The target is a KTSC domain-containing protein from unclassified Caudoviricetes.

Target sequence: MALPGEMLKVTFPAKIYIASTMYEFSVELDYTFWEDGSYTTFQVRMLVPGWPESVFPLQFKESLLKDQNFKSQMTKHIQKVRHYELNGG

Starting antibody Fv, numbered sequentially along each chain: VH: EVQLQQSGPELVKPGASVKMSCKASGYTFTDYFIHWVKQKPGQGLEWIGFILPKNNEAKYNEKFKGKATLTSDKSSSTAYMELSSLTSKDSAVYYCARAKLNSQILDYWGQGTTLTVSS VL: DVLMTQTPLSLPVSLGDQASISCRSSQSLLYRKGYNLLEWYLQKPGQSPKLLIYKASNRFSGVPDRFSGSGSGTDFTLKISRVEAEDLGVYYCFQTLYSNLTFGGGTKLEIK

In silico complex, binder last:
Amino acid sequence: MALPGEMLKVTFPAKIYIASTMYEFSVELDYTFWEDGSYTTFQVRMLVPGWPESVFPLQFKESLLKDQNFKSQMTKHIQKVRHYELNGG
Amino acid sequence: EVQLQQSGPELVKPGASVKMSCKASGYTFTDYFIHWVKQKPGQGLEWIGFILPKNNEAKYNEKFKGKATLTSDKSSSTAYMELSSLTSKDSAVYYCARAKLNSQILDYWGQGTTLTVSS
Amino acid sequence: DVLMTQTPLSLPVSLGDQASISCRSSQSLLYRKGYNLLEWYLQKPGQSPKLLIYKASNRFSGVPDRFSGSGSGTDFTLKISRVEAEDLGVYYCFQTLYSNLTFGGGTKLEIK
């Protein structure tokens, strides 16, 4: 069972808009969670088969972590993983 | 030998900024959080924030947002804290400390950097 | 923010005495009925703080067994069974369950 303050990973499919086109990428997120319901994000990695992760510039990943649509997706998937663990996984 | 070697004492005027360092050795720098802690003369400890050098991302105590900026340099295994718009209330000893990535347990501390802000 | 209140502020002892230091939190530090995310640190005179106890009751490596931590939820105690000169200094509790991490105000263990 993961504890608050522990650095964790979650992988989920994310819908991301680039130049008004929607793409669905698998992403891996480094994060930690806290008892007050907040979480701290450290990094996002783009997992696209056949493409090295280095294809995505750091500035793109930083802007993604600030994007409200992406934040909503992160919150949903973190809550799902936490809910599973709380119900005896 | 694990070491967190902090930069030397600083004497600065109000309104200035200061950047202090915390150089790590004897362990893999990117496998640990680095925390920063404030201690005013004769007073207790106050948590400022932490940085994850692996990702160079920081989390702050809300009280220190806008006051402190945490950065790190993986190539030199050094964490930094910059304090801006200094006042006499910033006079303190500042510590760095490390924590494993699976916890926030501060298992080793630097020796402290004394900051004096005087007019 | 979680308020961490330590008592007493100062604890005068004779060498060989038992000492007991209290930390009370404004919010429960018990995560999921299993883990209290509370730590104890000792800062000896002129030195940096050092870790003694983590998760309320676990002694860190190299810490003598005369130190013991106990408690759960909002009330925690650090006990020293026989105080030695090297135990003198200021003891701090620290919580890591809530996102604004907070220290207690400290308890000074001193001779008298």

All structures and binding changes here are computed predictions, unconfirmed by measurement.

## Trial 1

In this model, heavy-chain Glu57Lys + Asn102Thr + Ile105Thr with light-chain Lys33Asn appears to leave the binder far worse at binding. Glu57 lies against target Phe42 near the like-charged Glu62, and Asn102 meets target Glu6; the other two make no steady contact. Lysine might ease the repulsion, but the variant cannot be placed reliably, and no single swap can be blamed.

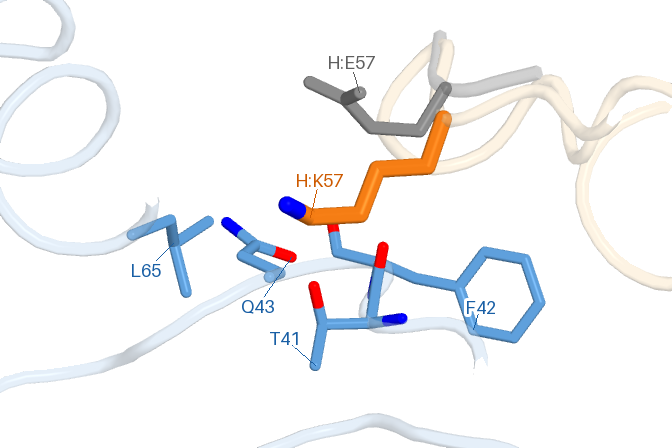
Heavy-chain Glu57Lys, overlaid on the earlier pose near target Phe42 and Gln43, with the old side chain gray, the new orange and the target blue. Each close-up shows one of several predicted models, with close polar atoms joined by dashes; a bond that most other predictions lack is treated as absent in the text.

## Trial 2

Heavy-chain Gln104His is expected to weaken binding sharply. In CDR-H3, Gln104 hydrogen-bonds to the backbone of target Gly5 and rests against Trp34. With histidine the pose becomes uncertain, perhaps because a rigid ring cannot reproduce the reach of glutamine's amide.

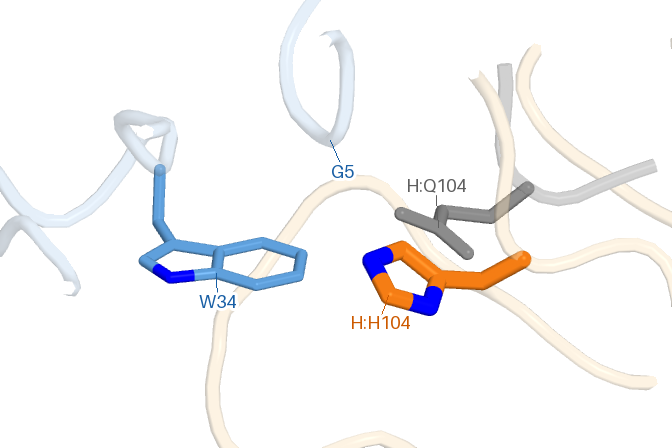
Heavy-chain Gln104His beside target Gly5 and Trp34.

## Trial 3

When you put heavy-chain Phe33Tyr + Asn55Leu and light-chain Tyr31Pro + Tyr98Glu into the binder, predicted affinity falls. The pose shifts, and Leu55 adds target Leu65 to its contacts, but heavy-chain residues 33, 50 and 57 lose target Phe42. Pro31 keeps only target Pro4 from tyrosine's broad footprint, and Glu98 brings negative charge beside target Asp36. Any of these could contribute.

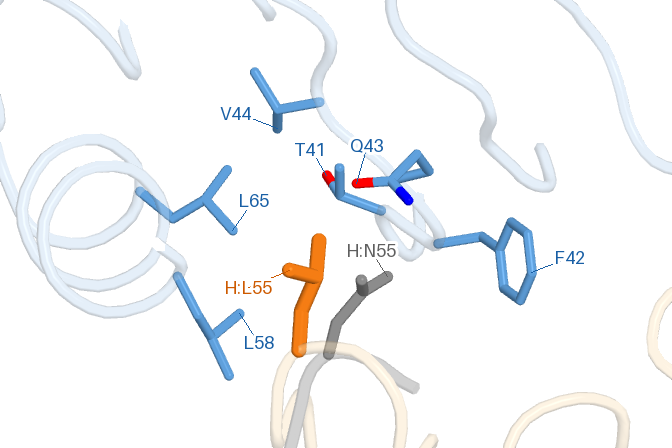
Heavy-chain Asn55Leu near target Phe42, Gln43 and Leu65, with the old binder overlaid on the new pose.

## Trial 4

Were the binder to take on heavy-chain Lys59Arg and light-chain Tyr31Val + Leu37Gln + Leu101Pro, the predicted result would be a large loss of binding. Lys59 and Leu101 both touch target Trp34, while Tyr31 and Leu37 meet target Pro4. Disturbing both nonpolar patches at once may be too much, though the variant has no dependable pose to inspect.

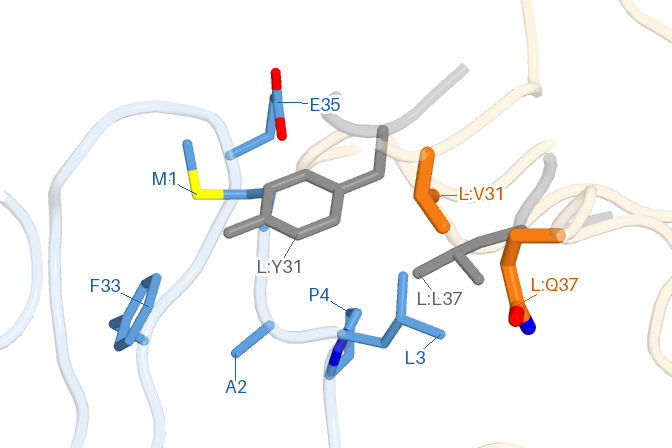
Light-chain Tyr31Val + Leu37Gln near target Leu3, Pro4 and Phe33.

## Trial 5

In this model, heavy-chain Phe33Trp + Ser103Gly with light-chain Tyr31Val + Arg32Tyr appears to make binding much worse. Originally, Phe33 sits against target Phe42, Ser103 grazes Gly5 and Glu6, and Tyr31 and Arg32 share target Met1. Tryptophan adds bulk, glycine adds flexibility and valine removes a ring, but the uncertain pose leaves their effects unresolved.

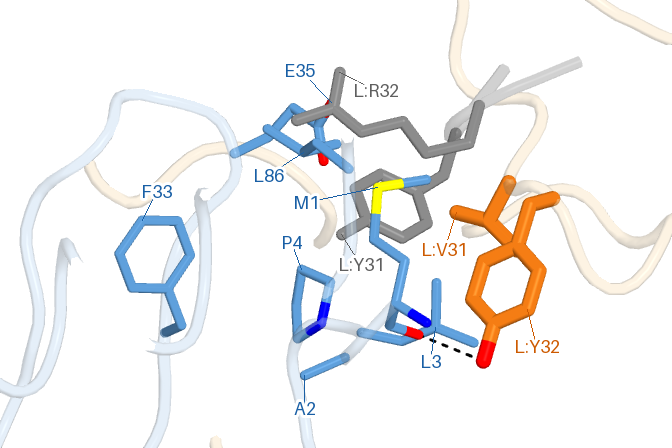
Light-chain Tyr31Val + Arg32Tyr near target Met1, Pro4 and Leu86.

## Trial 6

Heavy-chain Asn102Thr with light-chain Asn100Gln is expected to improve binding. Threonine only brushes target Glu6, which asparagine contacted more fully, and light-chain position 100 makes no steady contact either way. The contacts do not explain the gain. Both swaps enter the incumbent, the best design so far.

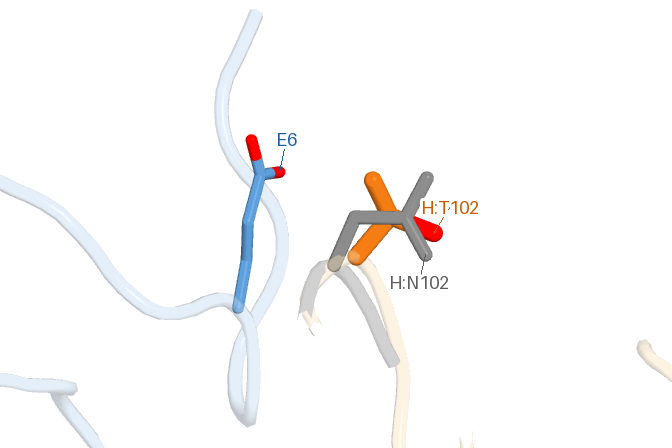
Heavy-chain Asn102Thr beside target Glu6.

## Trial 7

When you put heavy-chain Phe33Leu + Lys54Ser + Glu57Tyr and light-chain Leu101Ala into the incumbent, predicted affinity drops steeply. Serine removes a positive charge near target Lys9, but the other swaps alter contacts with target Phe42 and Trp34. Smaller side chains at 33 and 101 may leave those rings poorly covered; no reliable pose emerges to check this.

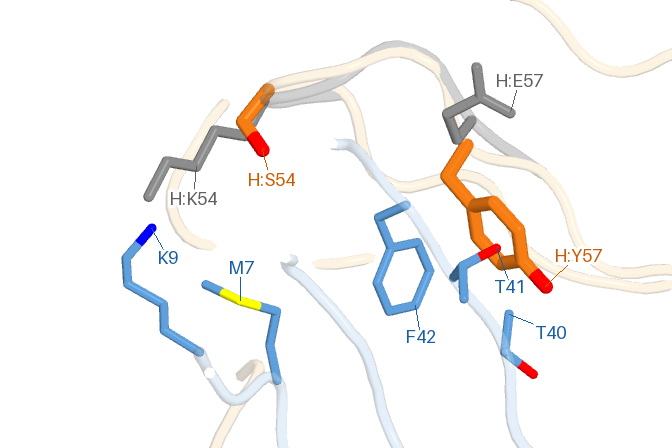
Heavy-chain Glu57Tyr + Lys54Ser, overlaid on the earlier pose near target Lys9 and Phe42.

## Trial 8

Were the incumbent to take on light-chain Tyr31Leu, the result would be a large predicted loss of binding. This CDR-L1 tyrosine spans target Leu3, Pro4 and Phe33, whereas leucine reaches only Pro4. Neighbouring Arg32 also loses target Leu86. In these surroundings, a branched hydrophobic side chain seems a poor substitute for a broad ring.

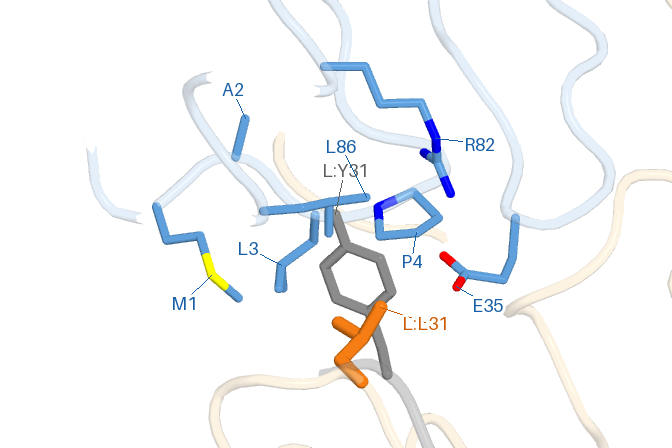
Light-chain Tyr31Leu near target Leu3, Pro4 and Leu86.

## Trial 9

In this model, heavy-chain Asn55Tyr appears to leave the binder better at binding. In the incumbent, this CDR-H2 asparagine hydrogen-bonds to target Asp30 and touches Phe42 and Gln43. Tyrosine keeps these, lies against Asp30 and Arg45, and adds a hydrogen bond to Arg45. A ring with a polar tip probably suits this mix of aromatic and charged strand residues. Heavy-chain Lys54 also no longer sits close to target Lys9. The swap is kept.

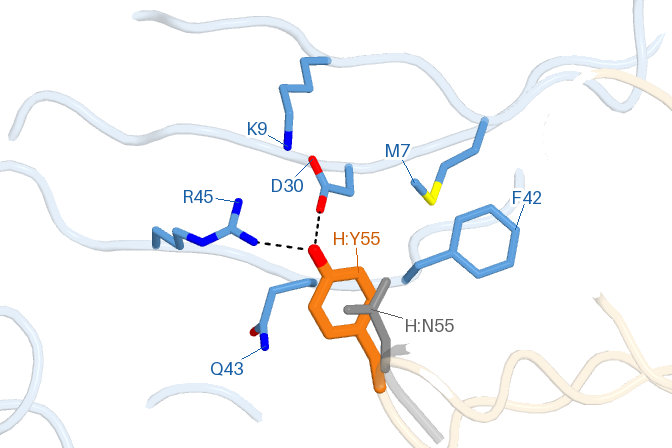
Heavy-chain Asn55Tyr among target Asp30, Phe42, Gln43 and Arg45.

## Trial 10

Heavy-chain Phe50Met with light-chain Leu97Glu is expected to weaken binding. Phe50 touches both target Trp34 and Phe42, but methionine holds only Trp34. Glu97 keeps leucine's backbone hydrogen bond to target Glu35 while placing a like charge beside it. Lost aromatic contact and repulsion are both plausible causes.

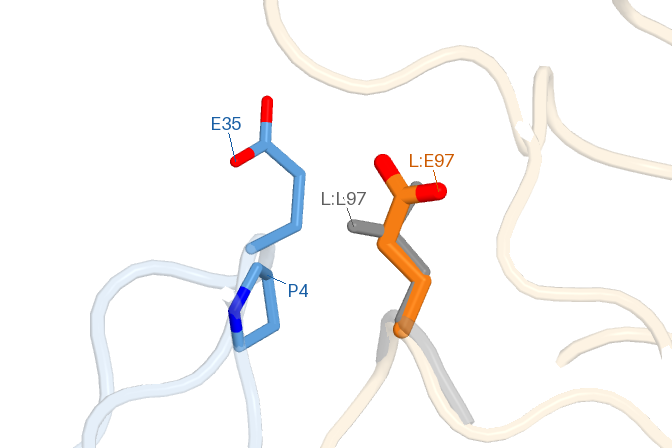
Light-chain Leu97Glu beside target Pro4 and Glu35.

## Trial 11

When you put light-chain Tyr31Phe into the incumbent, predicted affinity roughly holds. Phenylalanine covers target Met1, Leu3, Pro4 and Phe33 just as tyrosine does, suggesting that the hydroxyl adds little here. The incumbent keeps tyrosine.

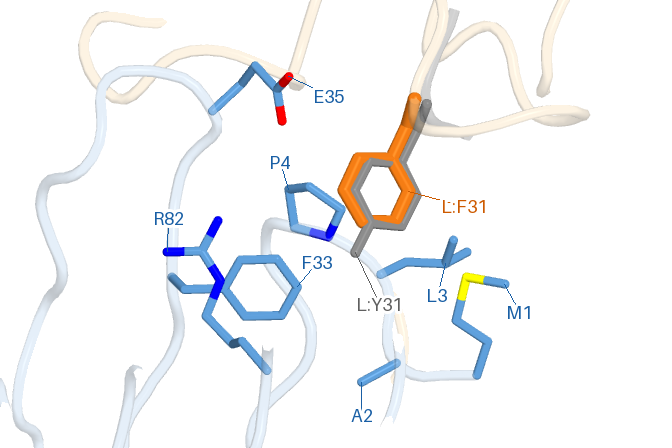
Light-chain Tyr31Phe near target Met1, Leu3, Pro4 and Phe33.

## Trial 12

Were the incumbent to take on light-chain Tyr31Arg, the result would be weaker predicted binding. Arginine forms a salt bridge with target Glu35 and a hydrogen bond to the Ala2 backbone, but gives up Met1 and Leu3. The new polar bonds apparently do not repay the lost nonpolar contact and the cost of shedding water.

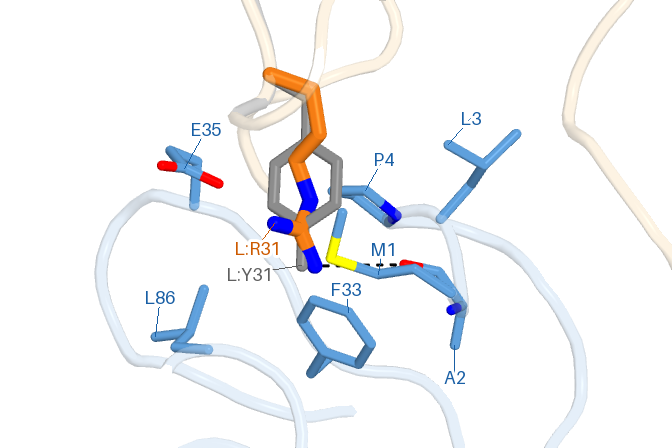
Light-chain Tyr31Arg near target Ala2, Leu3 and Glu35.

## Trial 13

In this model, heavy-chain Asp31Lys + Thr102Asn + Gln104Arg with light-chain Tyr35Arg appears to leave binding far weaker. Arg104 loses glutamine's hydrogen bond to target Gly5 and only skims that loop. Arg35 keeps target Leu3 and hydrogen-bonds to the Met1 backbone, while heavy-chain positions 31 and 102 make little or no contact either way. Given trial 2, losing Gln104 is the leading suspect, though it is not isolated here.

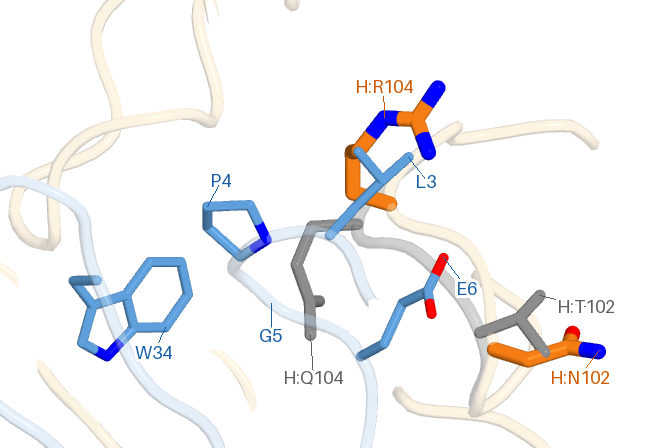
Heavy-chain Gln104Arg + Thr102Asn near target Pro4, Gly5 and Glu6.

## Trial 14

Heavy-chain Ile34Met is expected to leave binding about as it is. Neither side chain steadily touches the target, so this hydrophobic exchange in CDR-H1 probably goes unnoticed at the interface. The incumbent stays.

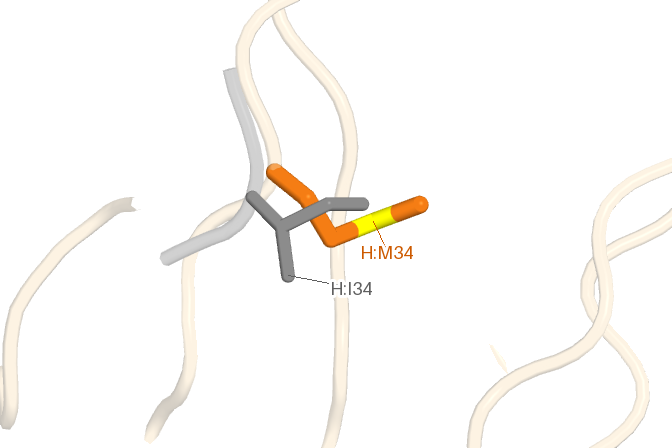
Heavy-chain Ile34Met, with no target residue close enough to draw.

## Trial 15

When you put heavy-chain Tyr55Phe + Leu101Ala and light-chain Tyr98Asp + Ser99Asp into the incumbent, predicted affinity falls sharply. Phenylalanine lacks the hydroxyl suited to target Asp30 and Arg45, and alanine offers less surface to target Met7. Both aspartates replace residues touching target Asp36, to which Ser99 hydrogen-bonds. Repulsion is plausible, but the variant's pose is too uncertain to tell.

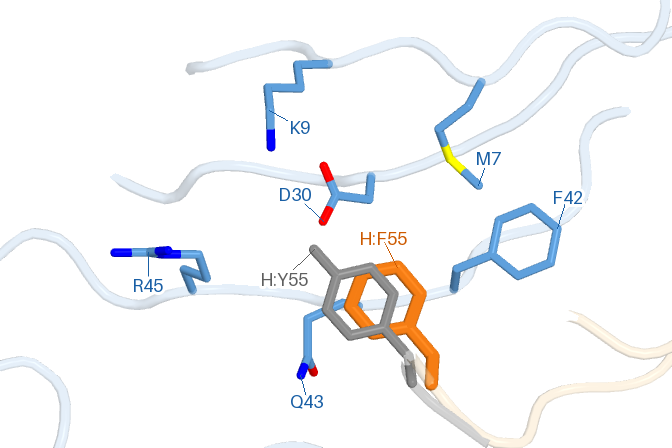
Heavy-chain Tyr55Phe near target Asp30, Phe42 and Arg45.

## Trial 16

Were the incumbent to take on heavy-chain Glu57Val and light-chain Tyr31Leu + Tyr35Arg + Leu97Asn, the predicted result would be improved binding. Val57 keeps target Phe42 without carrying a charge, and Arg35 keeps target Met1 and Leu3. Asn97 gives up target Pro4 but adds a hydrogen bond to Glu35 alongside the backbone one. Light-chain Arg32 now hydrogen-bonds to the backbone of target Glu85 and reaches Asn87 and Gly88.

Leu31 again touches only target Pro4, as in trial 8, so the accompanying swaps seem to offset or remove its cost. No one swap can be credited, and all are kept.

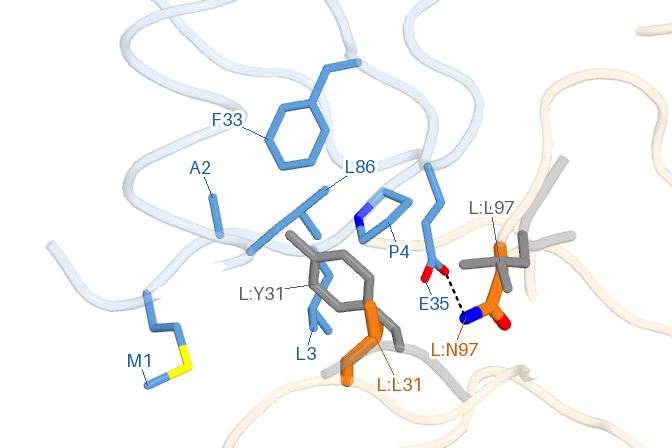
Light-chain Tyr31Leu + Leu97Asn near target Pro4, Phe33 and Glu35.

## What the predictions favor

The best design overall carries heavy-chain Asn55Tyr + Glu57Val + Asn102Thr and light-chain Tyr31Leu + Tyr35Arg + Leu97Asn + Asn100Gln. It is predicted to bind far better than the start, with a confidently modelled interface.

Final sequence: VH: EVQLQQSGPELVKPGASVKMSCKASGYTFTDYFIHWVKQKPGQGLEWIGFILPKYNVAKYNEKFKGKATLTSDKSSSTAYMELSSLTSKDSAVYYCARAKLTSQILDYWGQGTTLTVSS VL: DVLMTQTPLSLPVSLGDQASISCRSSQSLLLRKGRNLLEWYLQKPGQSPKLLIYKASNRFSGVPDRFSGSGSGTDFTLKISRVEAEDLGVYYCFQTNYSQLTFGGGTKLEIK

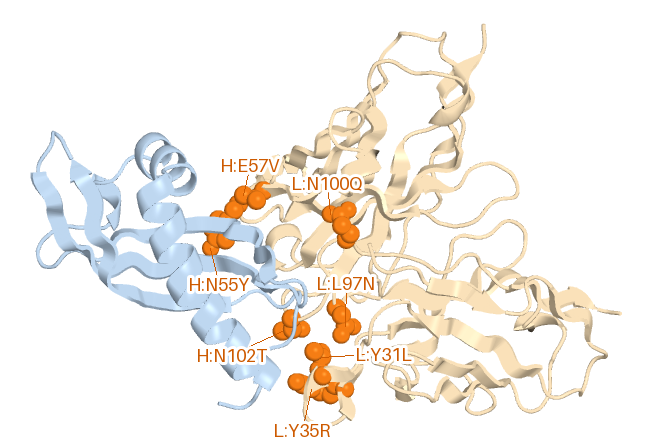
The final complex, with the target pale blue, the binder pale orange and the changed side chains as orange spheres.

The predictions favor nonpolar cover for the target's aromatic strand residues. Heavy-chain Phe33, Phe50, Leu52 and Val57 surround target Phe42, while heavy-chain Phe50 and Lys59 and light-chain Leu101 meet target Trp34. At heavy-chain 55 they favor tyrosine, whose ring and hydroxyl also engage target Asp30 and Arg45.

Along the target's N-terminal loop, they favor heavy-chain Gln104 bonding to the Gly5 backbone, with heavy-chain Leu101 against Met7. Light-chain 31 does best with an aromatic ring when changed alone, and leucine succeeds only with companion swaps. Light-chain Arg32, Arg35 and Leu37 complete the cover of target Met1, Leu3 and Pro4.

Target Glu35 and Asp36 are best met by neutral hydrogen-bonding side chains, here light-chain Asn97, Tyr98 and Ser99. The predictions argue against acidic residues at these positions, against replacing heavy-chain Gln104, and against trading nonpolar contact for a salt bridge at light-chain 31.